# Sequence Changes in a Nanobody Against a Tenacibaculum S1 Domain Protein

## Target surface and starting design

The surface covered by the binder is built mainly from strands and loops of an S1 RNA-binding domain-containing protein from Tenacibaculum. It mixes nonpolar and aromatic residues, such as Pro32, Tyr33, Pro50 and Leu59, with charged ones, such as Glu31, Lys54, Arg55 and Glu61. S1 domains are a widespread RNA-binding fold.

The binder is a nanobody, which meets its target through three variable loops (CDR1 to CDR3) and nearby framework residues. In the starting model, binder Phe47 lay against target Pro32 and Leu59, binder Tyr59 paired backbone to backbone with Ile57 and Leu59, and binder Lys64 formed a salt bridge with Glu61. In CDR3, Ile98 touched Tyr33 and Tyr110 hydrogen-bonded to Glu31.

All structures and effects described here were computed; none was tested by experiment. Residues are numbered sequentially along each chain as shown. The template is the best design so far, and each variant was compared with it.

Target: MTNKRTIANWEKLKLEIQIGDILYGEVFKVEPYGVYVDINKDFYGIVLAPYIGKRNISLDEFPKLGEKLKVMVIHFSEFNGEFTYVSLSMKKDDIH

Starting binder: QVQLVESGGGLVQAGGSLRLSCAASGLTSNIVLIGWFRQAPGKEREFVAAITSSGFTVYADSVKGRFTISRDNSKNTQYLQMNSLKPEDTAVYYCAAIRILARGPPSGEYYWGQGTQVTVSS

Computed backbone of the complex, before any changes:
């Protein structure tokens, strides 16, 4: 099994998808700060809580494990030349 | 080095209030404070409340309307105001931070403080 989450593959990903693209993905981890989304790429995305849509949202109102989401790419998150995640939005205004 | 220090716990009667504080040091741009968790004896640690850098808040259903999370960005400090306390709120309360990186599996590693005991008597 080969680790596909490399710097070279991150740069390739940024050629395959771009900010504003609409993707479909599946929630595989739910955290209080957001949900992790499998976007069928070598890297995962995260919908951070503010991009779920509701103010004062309870954790019970987050997307559930296994839920399929329509999302928009909003940012390629990086720190000191190190990639972190694909930032996604599921806000109605972003996905329409 | 990330360090989180909770304070403000104690013994209080049902219906009372407490204010918890979490002071953080050693945070970096990919390590974020996420809020508060609690753990009662014999139970799993559970989420209580979170606040983002933009001020967006998230609560467990069991505390919504009674607890309020806030922060002071100038001090790297988060607060949890707990009102209308019930005996079932009795637990050790922990503030938490997490490192987020896409390389490898998603991080499940939290940074925790030592915890502060909250005891609500009837």

## 1. T28D and F56N

T28D in CDR1 and F56N in CDR2 were tried together; binding to the target rose greatly, per the model, and both replacements entered the template. Thr28 had no steady contact, whereas Asp28 touched target Phe79. Phe56 had covered Ala49, Pro50, Lys54, Arg55 and Ile57; Asn56 kept only Pro50 and Arg55. Binder Val32 gained Tyr33 and Leu48, and Leu33 gained Tyr33. These new nonpolar contacts may have helped, but the separate effects of the two replacements remain unknown.

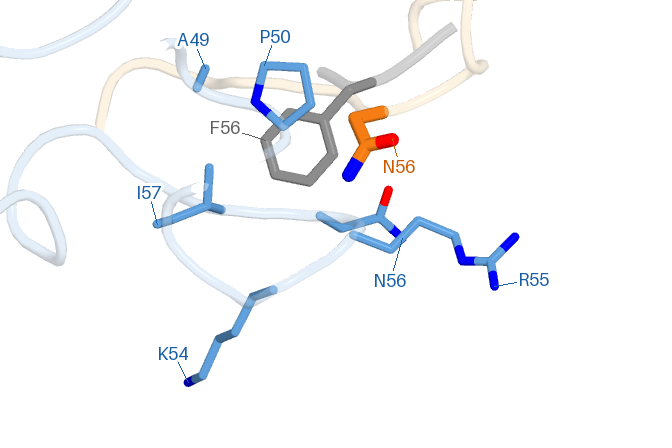
The F56N replacement, with the old side chain in gray, the new one in orange and target residues Ala49, Pro50, Lys54, Arg55, Asn56 and Ile57 in blue. In every panel, a dashed line is a polar contact in that particular model; the text goes by what most predictions agree on, which may be fewer bonds.

## 2. R103G

With the template as the baseline, R103G in CDR3 greatly lowered predicted affinity for the target, and the template stayed unchanged. Arg103 had lain against target Glu82 and formed a salt bridge with it. Glycine has no side chain to replace that interaction, and its own position was modelled without confidence. Loss of the positive charge opposite Glu82 is the likely reason.

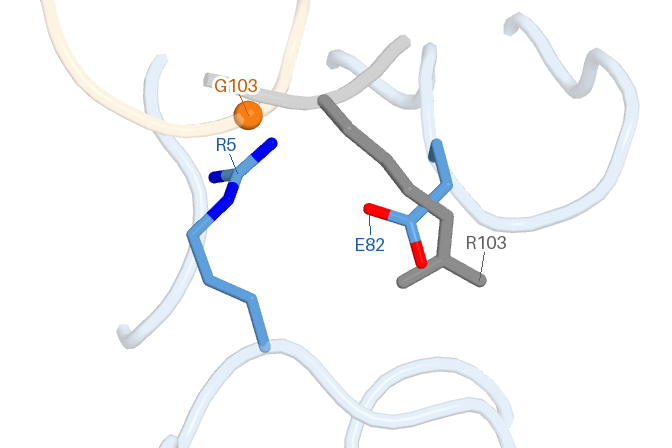
The R103G replacement beside target residues Arg5 and Glu82.

## 3. N30M

N30M, in CDR1: predicted binding held about steady versus the template, which was retained. Both Asn30 and Met30 rested on target Phe79, so the main contact survived the change from a polar to a nonpolar side chain. Binder Val58 lost its contact with Leu59, without a clear predicted cost. This spot seems tolerant of either character.

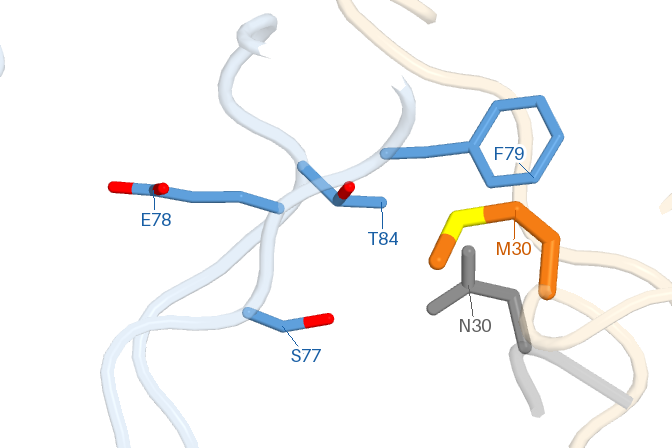
The N30M replacement beside target residues Ser77, Glu78, Phe79 and Thr84.

## 4. V58S and G104E

V58S in CDR2 and G104E in CDR3 were tried together; binding to the target dropped greatly, per the model, and neither was carried forward. Val58 had covered target Ile57, Leu59 and Phe62, while Ser58 shifted to Ala49 and Pro50. Glu104 gained a salt bridge with Arg5, where Gly104 had made only slight contact. Elsewhere, Val32 lost Tyr33, Phe47 lost Pro32 and Asn56 lost Arg55. Serine's smaller, more polar side chain may suit the nonpolar patch poorly, but the pair does not show which replacement did the damage.

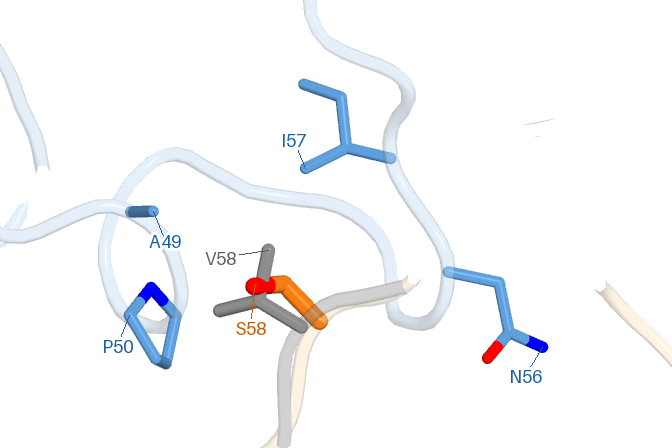
The V58S replacement, with the old binder laid onto the new pose, beside target residues Ala49, Pro50, Asn56 and Ile57.

## 5. R103N

Against the template, R103N in CDR3 greatly lowered predicted affinity for the target, so Arg103 was kept. The arginine's salt bridge with target Glu82 disappeared, and Asn103 touched Phe83 instead. In CDR1, Val32 lost Tyr33 and Leu48, and Leu33 lost Tyr33. Asparagine is polar but uncharged, so it probably could not make up for the lost charge pairing.

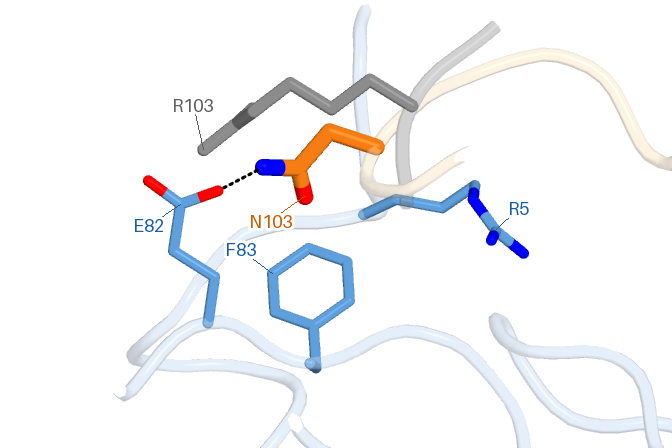
The R103N replacement beside target residues Arg5, Glu82 and Phe83.

## 6. P106E

P106E, in CDR3: predicted binding deteriorated versus the template, which stayed in place. Pro106 had sat against target Phe28, Tyr36 and Tyr44, and its backbone had hydrogen-bonded to Lys29. Glu106 held no steady contact, although the backbone of neighboring Gly104 gained a hydrogen bond to Tyr44. A charged side chain is probably a poor substitute for proline among these aromatic residues.

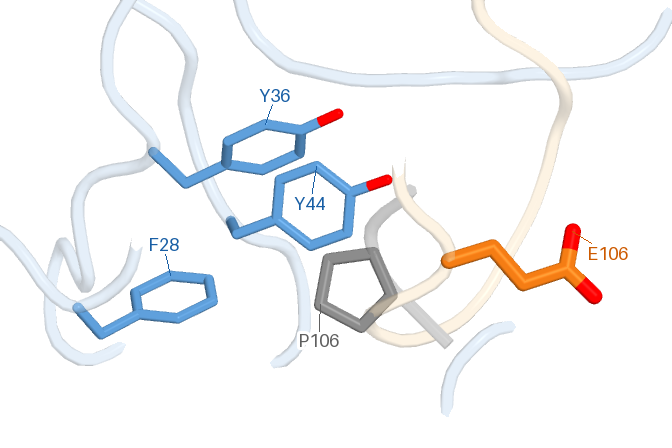
The P106E replacement beside target residues Phe28, Tyr36 and Tyr44.

## 7. N56D

N56D in CDR2 was tried; binding to the target dropped, per the model, and Asn56 was retained. Asn56 had touched target Pro50 and Arg55, but Asp56 touched only Pro50. Binder Thr57 also lost its backbone pairing with Arg55, while the backbone of Gly108 gained a hydrogen bond to Tyr36. An acid near Lys54 and Arg55 might have been expected to help, yet no salt bridge appeared. The contacts show what was lost, not why.

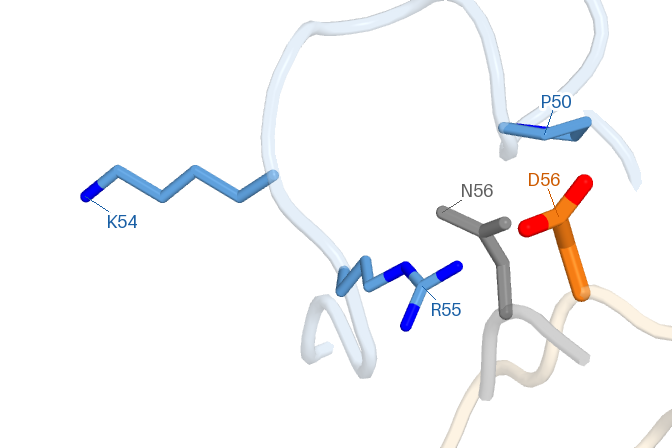
The N56D replacement beside target residues Pro50, Lys54 and Arg55.

## 8. N30I

Measured against the template, N30I in CDR1 kept predicted affinity for the target near baseline, and the template did not change. Ile30 rested on target Phe79, just as Asn30 had. As with methionine, a nonpolar side chain preserved the contact without a clear predicted gain.

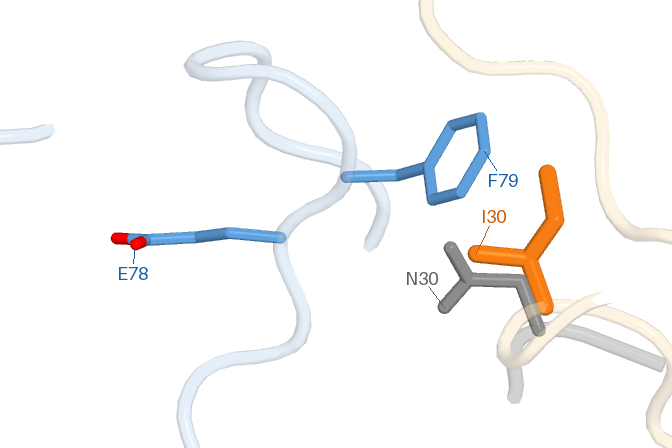
The N30I replacement beside target residues Glu78 and Phe79.

## 9. G108L

G108L, in CDR3: predicted binding deteriorated greatly versus the template, and Gly108 was kept. The glycine's backbone had hydrogen-bonded to target Tyr33. That bond was absent from the variant, and Leu108 had no reliably modelled position. The added bulk may not fit where glycine, with no side chain, had been accommodated.

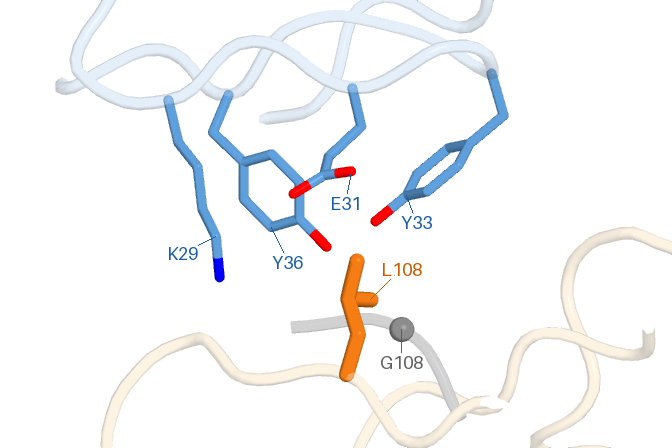
The G108L replacement beside target residues Lys29, Glu31, Tyr33 and Tyr36.

## 10. T52K

T52K in CDR2 was tried; binding to the target dropped greatly, per the model, and Thr52 remained. Thr52 had rested on target Pro50, whereas the placement of Lys52 was too uncertain to read contacts from. A positive charge is probably a poor match for this nonpolar contact.

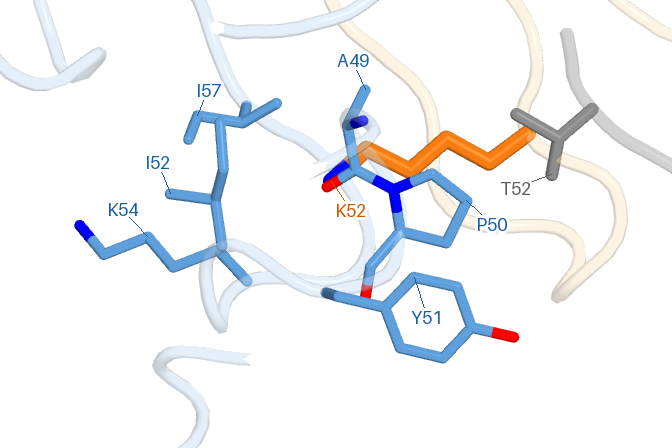
The T52K replacement, laid onto the earlier design's pose, beside target residues Ala49, Pro50, Tyr51, Ile52, Lys54 and Ile57.

## 11. N30F and G108R

Relative to the template, N30F in CDR1 and G108R in CDR3 together greatly lowered predicted affinity for the target; neither was kept. Phe30 extended the contact with target Phe79 to Glu78, Glu82 and Thr84. Arg108 touched Tyr33 and formed a salt bridge with Glu31, but lay near the like charge of Lys29 and lost the glycine's backbone hydrogen bond to Tyr33. Binder Ile100 also lost Ile46. Bulk at 108 may again be the problem, although this pair cannot prove it.

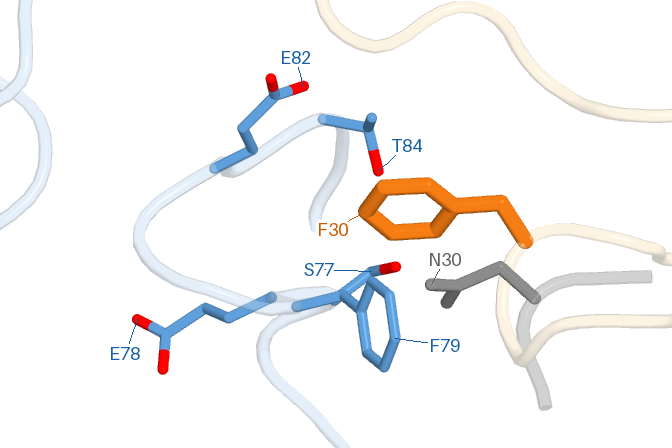
The N30F replacement beside target residues Ser77, Glu78, Phe79, Glu82 and Thr84.

## 12. V32I and R103G

V32I, in CDR1, with R103G, in CDR3: predicted binding deteriorated greatly versus the template, which was left as it was. Val32 had touched target Tyr33 and Leu48, and Arg103 had paired with Glu82. Neither new residue was placed confidently. R103G alone had already caused a large predicted loss, again consistent with the missing charge, so the effect of V32I remains unresolved.

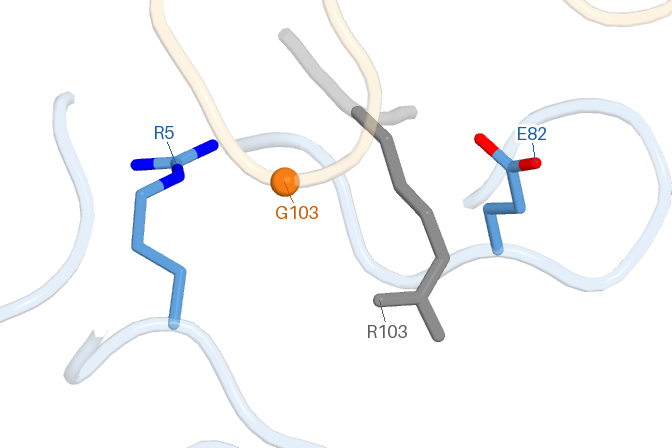
The R103G replacement beside target residues Arg5 and Glu82.

## 13. T52F

T52F in CDR2 was tried; binding to the target rose greatly, per the model, and Phe52 joined the template. Thr52 had touched only target Pro50, while Phe52 covered both Ala49 and Pro50. Binder Leu33 also gained Pro32. The larger nonpolar side chain probably suits this nonpolar patch better.

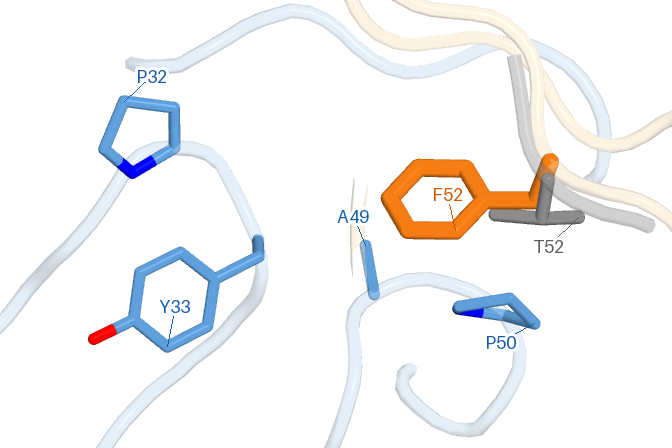
The T52F replacement beside target residues Pro32, Tyr33, Ala49 and Pro50.

## 14. N30Q and N56E

Compared with the template, N30Q in CDR1 and N56E in CDR2 together lowered predicted affinity for the target, and both were dropped. Gln30 kept the contact with target Phe79. Glu56 kept Pro50 but lost the side-chain hydrogen bond that Asn56 had made to the backbone of Lys54. Binder Thr57 lost its backbone pairing with Arg55 and Ile57, despite new contacts from Ile100, Ser107 and Tyr110. N56D had also been unfavorable, which casts suspicion on the acid at 56 without proving its role here.

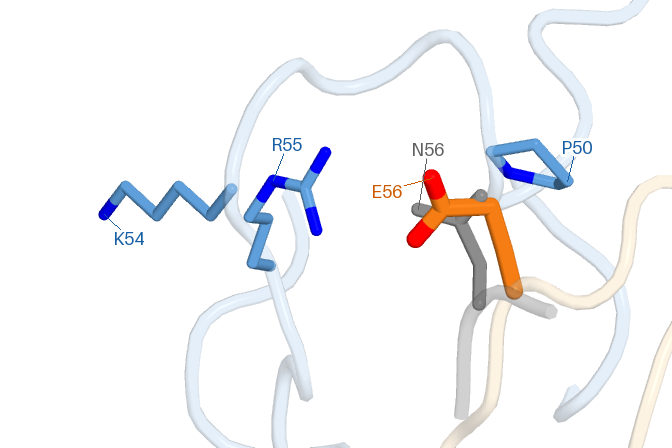
The N56E replacement beside target residues Pro50, Lys54 and Arg55.

## 15. P106L

P106L, in CDR3: predicted binding deteriorated versus the template, and Pro106 stayed. Leu106 kept target Tyr36 and Tyr44, lost Phe28 and gained Lys29; its backbone hydrogen bonds moved from Lys29 to Tyr33 and Tyr36. Nearby, Arg103 lost its packing against Glu82 and its backbone pairing with Phe83. Nonpolar character alone evidently did not replace proline, but the contacts leave the cause uncertain.

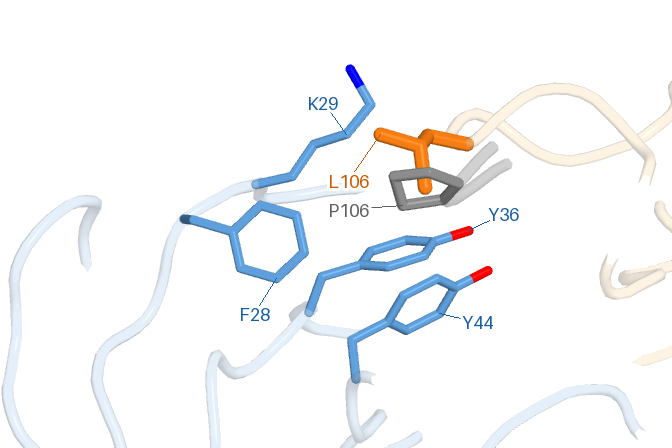
The P106L replacement beside target residues Phe28, Lys29, Tyr36 and Tyr44.

## 16. R103S

R103S in CDR3 was tried; binding to the target dropped, per the model, and Arg103 was retained. In the template, Arg103 contacted target Glu82 and Phe83, with a salt bridge to the former and backbone pairing to the latter. Ser103 left only slight contact with Phe83. Binder Asn56 also lost its hydrogen bond to the backbone of Lys54. As with glycine and asparagine, the missing positive charge is the likely reason.

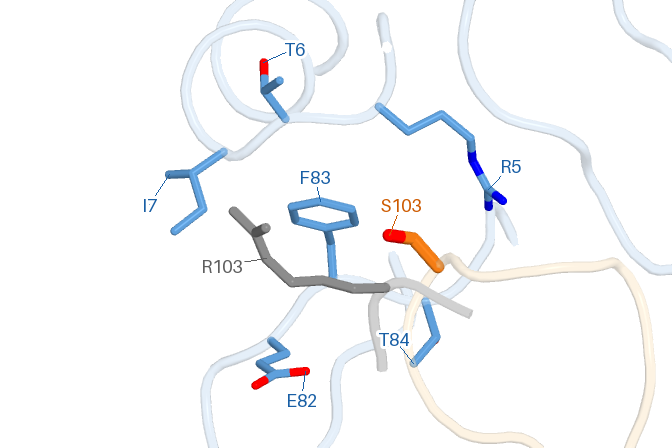
The R103S replacement beside target residues Arg5, Thr6, Ile7, Glu82, Phe83 and Thr84.

## 17. F52Y

Set against the template, F52Y in CDR2 lowered predicted affinity for the target, and Phe52 was kept. Both side chains covered target Ala49 and Pro50, and binder Arg103 even gained Ile7. The contacts therefore do not explain the loss. Tyrosine's added polar hydroxyl may be unwelcome at this nonpolar patch.

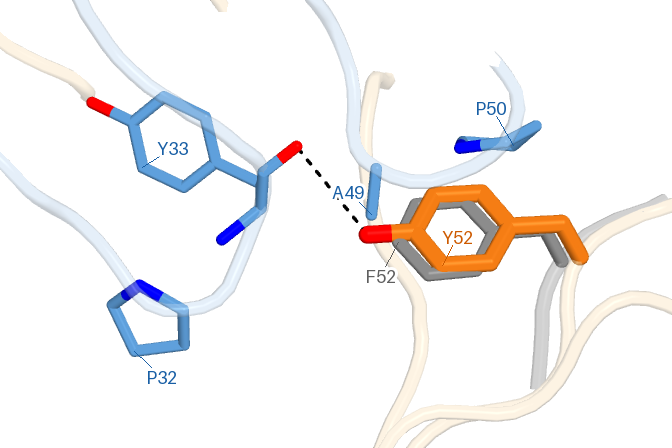
The F52Y replacement beside target residues Pro32, Tyr33, Ala49 and Pro50.

## 18. I98W

I98W, in CDR3: predicted binding deteriorated greatly versus the template, and Ile98 was kept. Trp98 still lay against target Tyr33 and added a hydrogen bond to it. However, binder Phe37 lost Pro32, and the side chains of Asn56 and Asp61 lost hydrogen bonds to the backbones of Lys54 and Asp60. Tryptophan's extra bulk may have disturbed the surrounding fit.

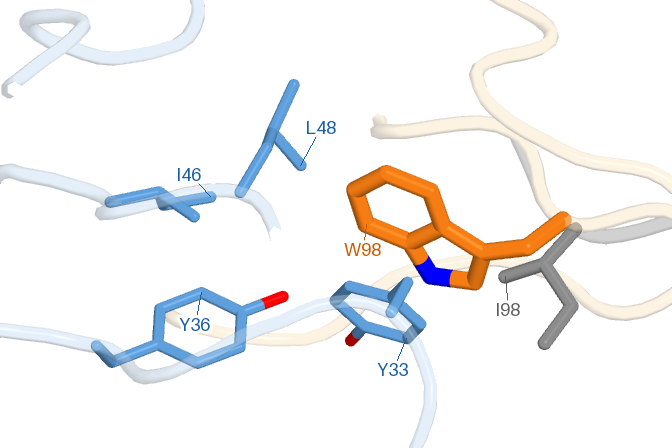
The I98W replacement beside target residues Tyr33, Tyr36, Ile46 and Leu48.

## Final design

The best design overall was the template from variant 13, carrying T28D, F56N and T52F. Its predicted binding was far better than that of the starting design.

Final binder: QVQLVESGGGLVQAGGSLRLSCAASGLDSNIVLIGWFRQAPGKEREFVAAIFSSGNTVYADSVKGRFTISRDNSKNTQYLQMNSLKPEDTAVYYCAAIRILARGPPSGEYYWGQGTQVTVSS

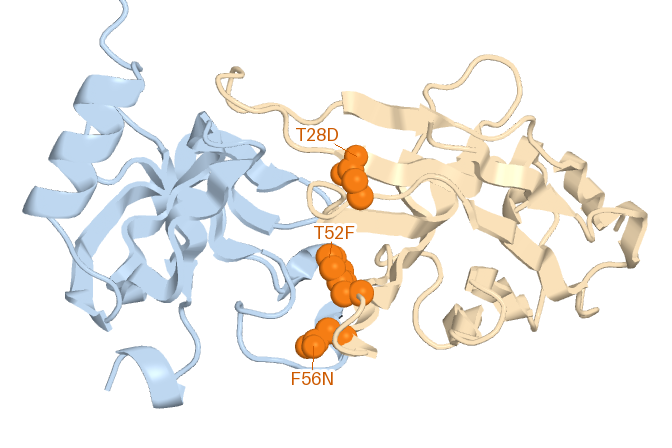
The whole final complex, with the target in pale blue, the binder in pale orange and the side chains that differ from the start as orange spheres.

## What this target wants from a binder

The predictions favor a large, nonpolar aromatic side chain at binder position 52, against target Ala49 and Pro50: phenylalanine surpassed threonine and tyrosine, and lysine fared badly. At 103 they favor arginine, whose positive charge faces Glu82; glycine, asparagine and serine all fell short.

In CDR3, proline at 106 suits the aromatic group of Phe28, Tyr36 and Tyr44 better than glutamate or leucine. Glycine at 108 is best left alone, since leucine was unfavorable and arginine failed in a pair. Isoleucine at 98 is preferred to bulky tryptophan beside Tyr33.

At 56, asparagine is favored over aspartate, and probably over glutamate, despite the nearby positive charges. Its advantage over phenylalanine is unproven, because F56N arrived with T28D. Position 30 is permissive: methionine and isoleucine matched asparagine, while glutamine and phenylalanine were tried only in pairs. Valine at 58 and 32 and glycine at 104 make plausible contacts, but their replacements were never isolated. The main things to avoid are charge against the Ala49 and Pro50 patch, loss of the arginine at 103, and added bulk at 98 or 108.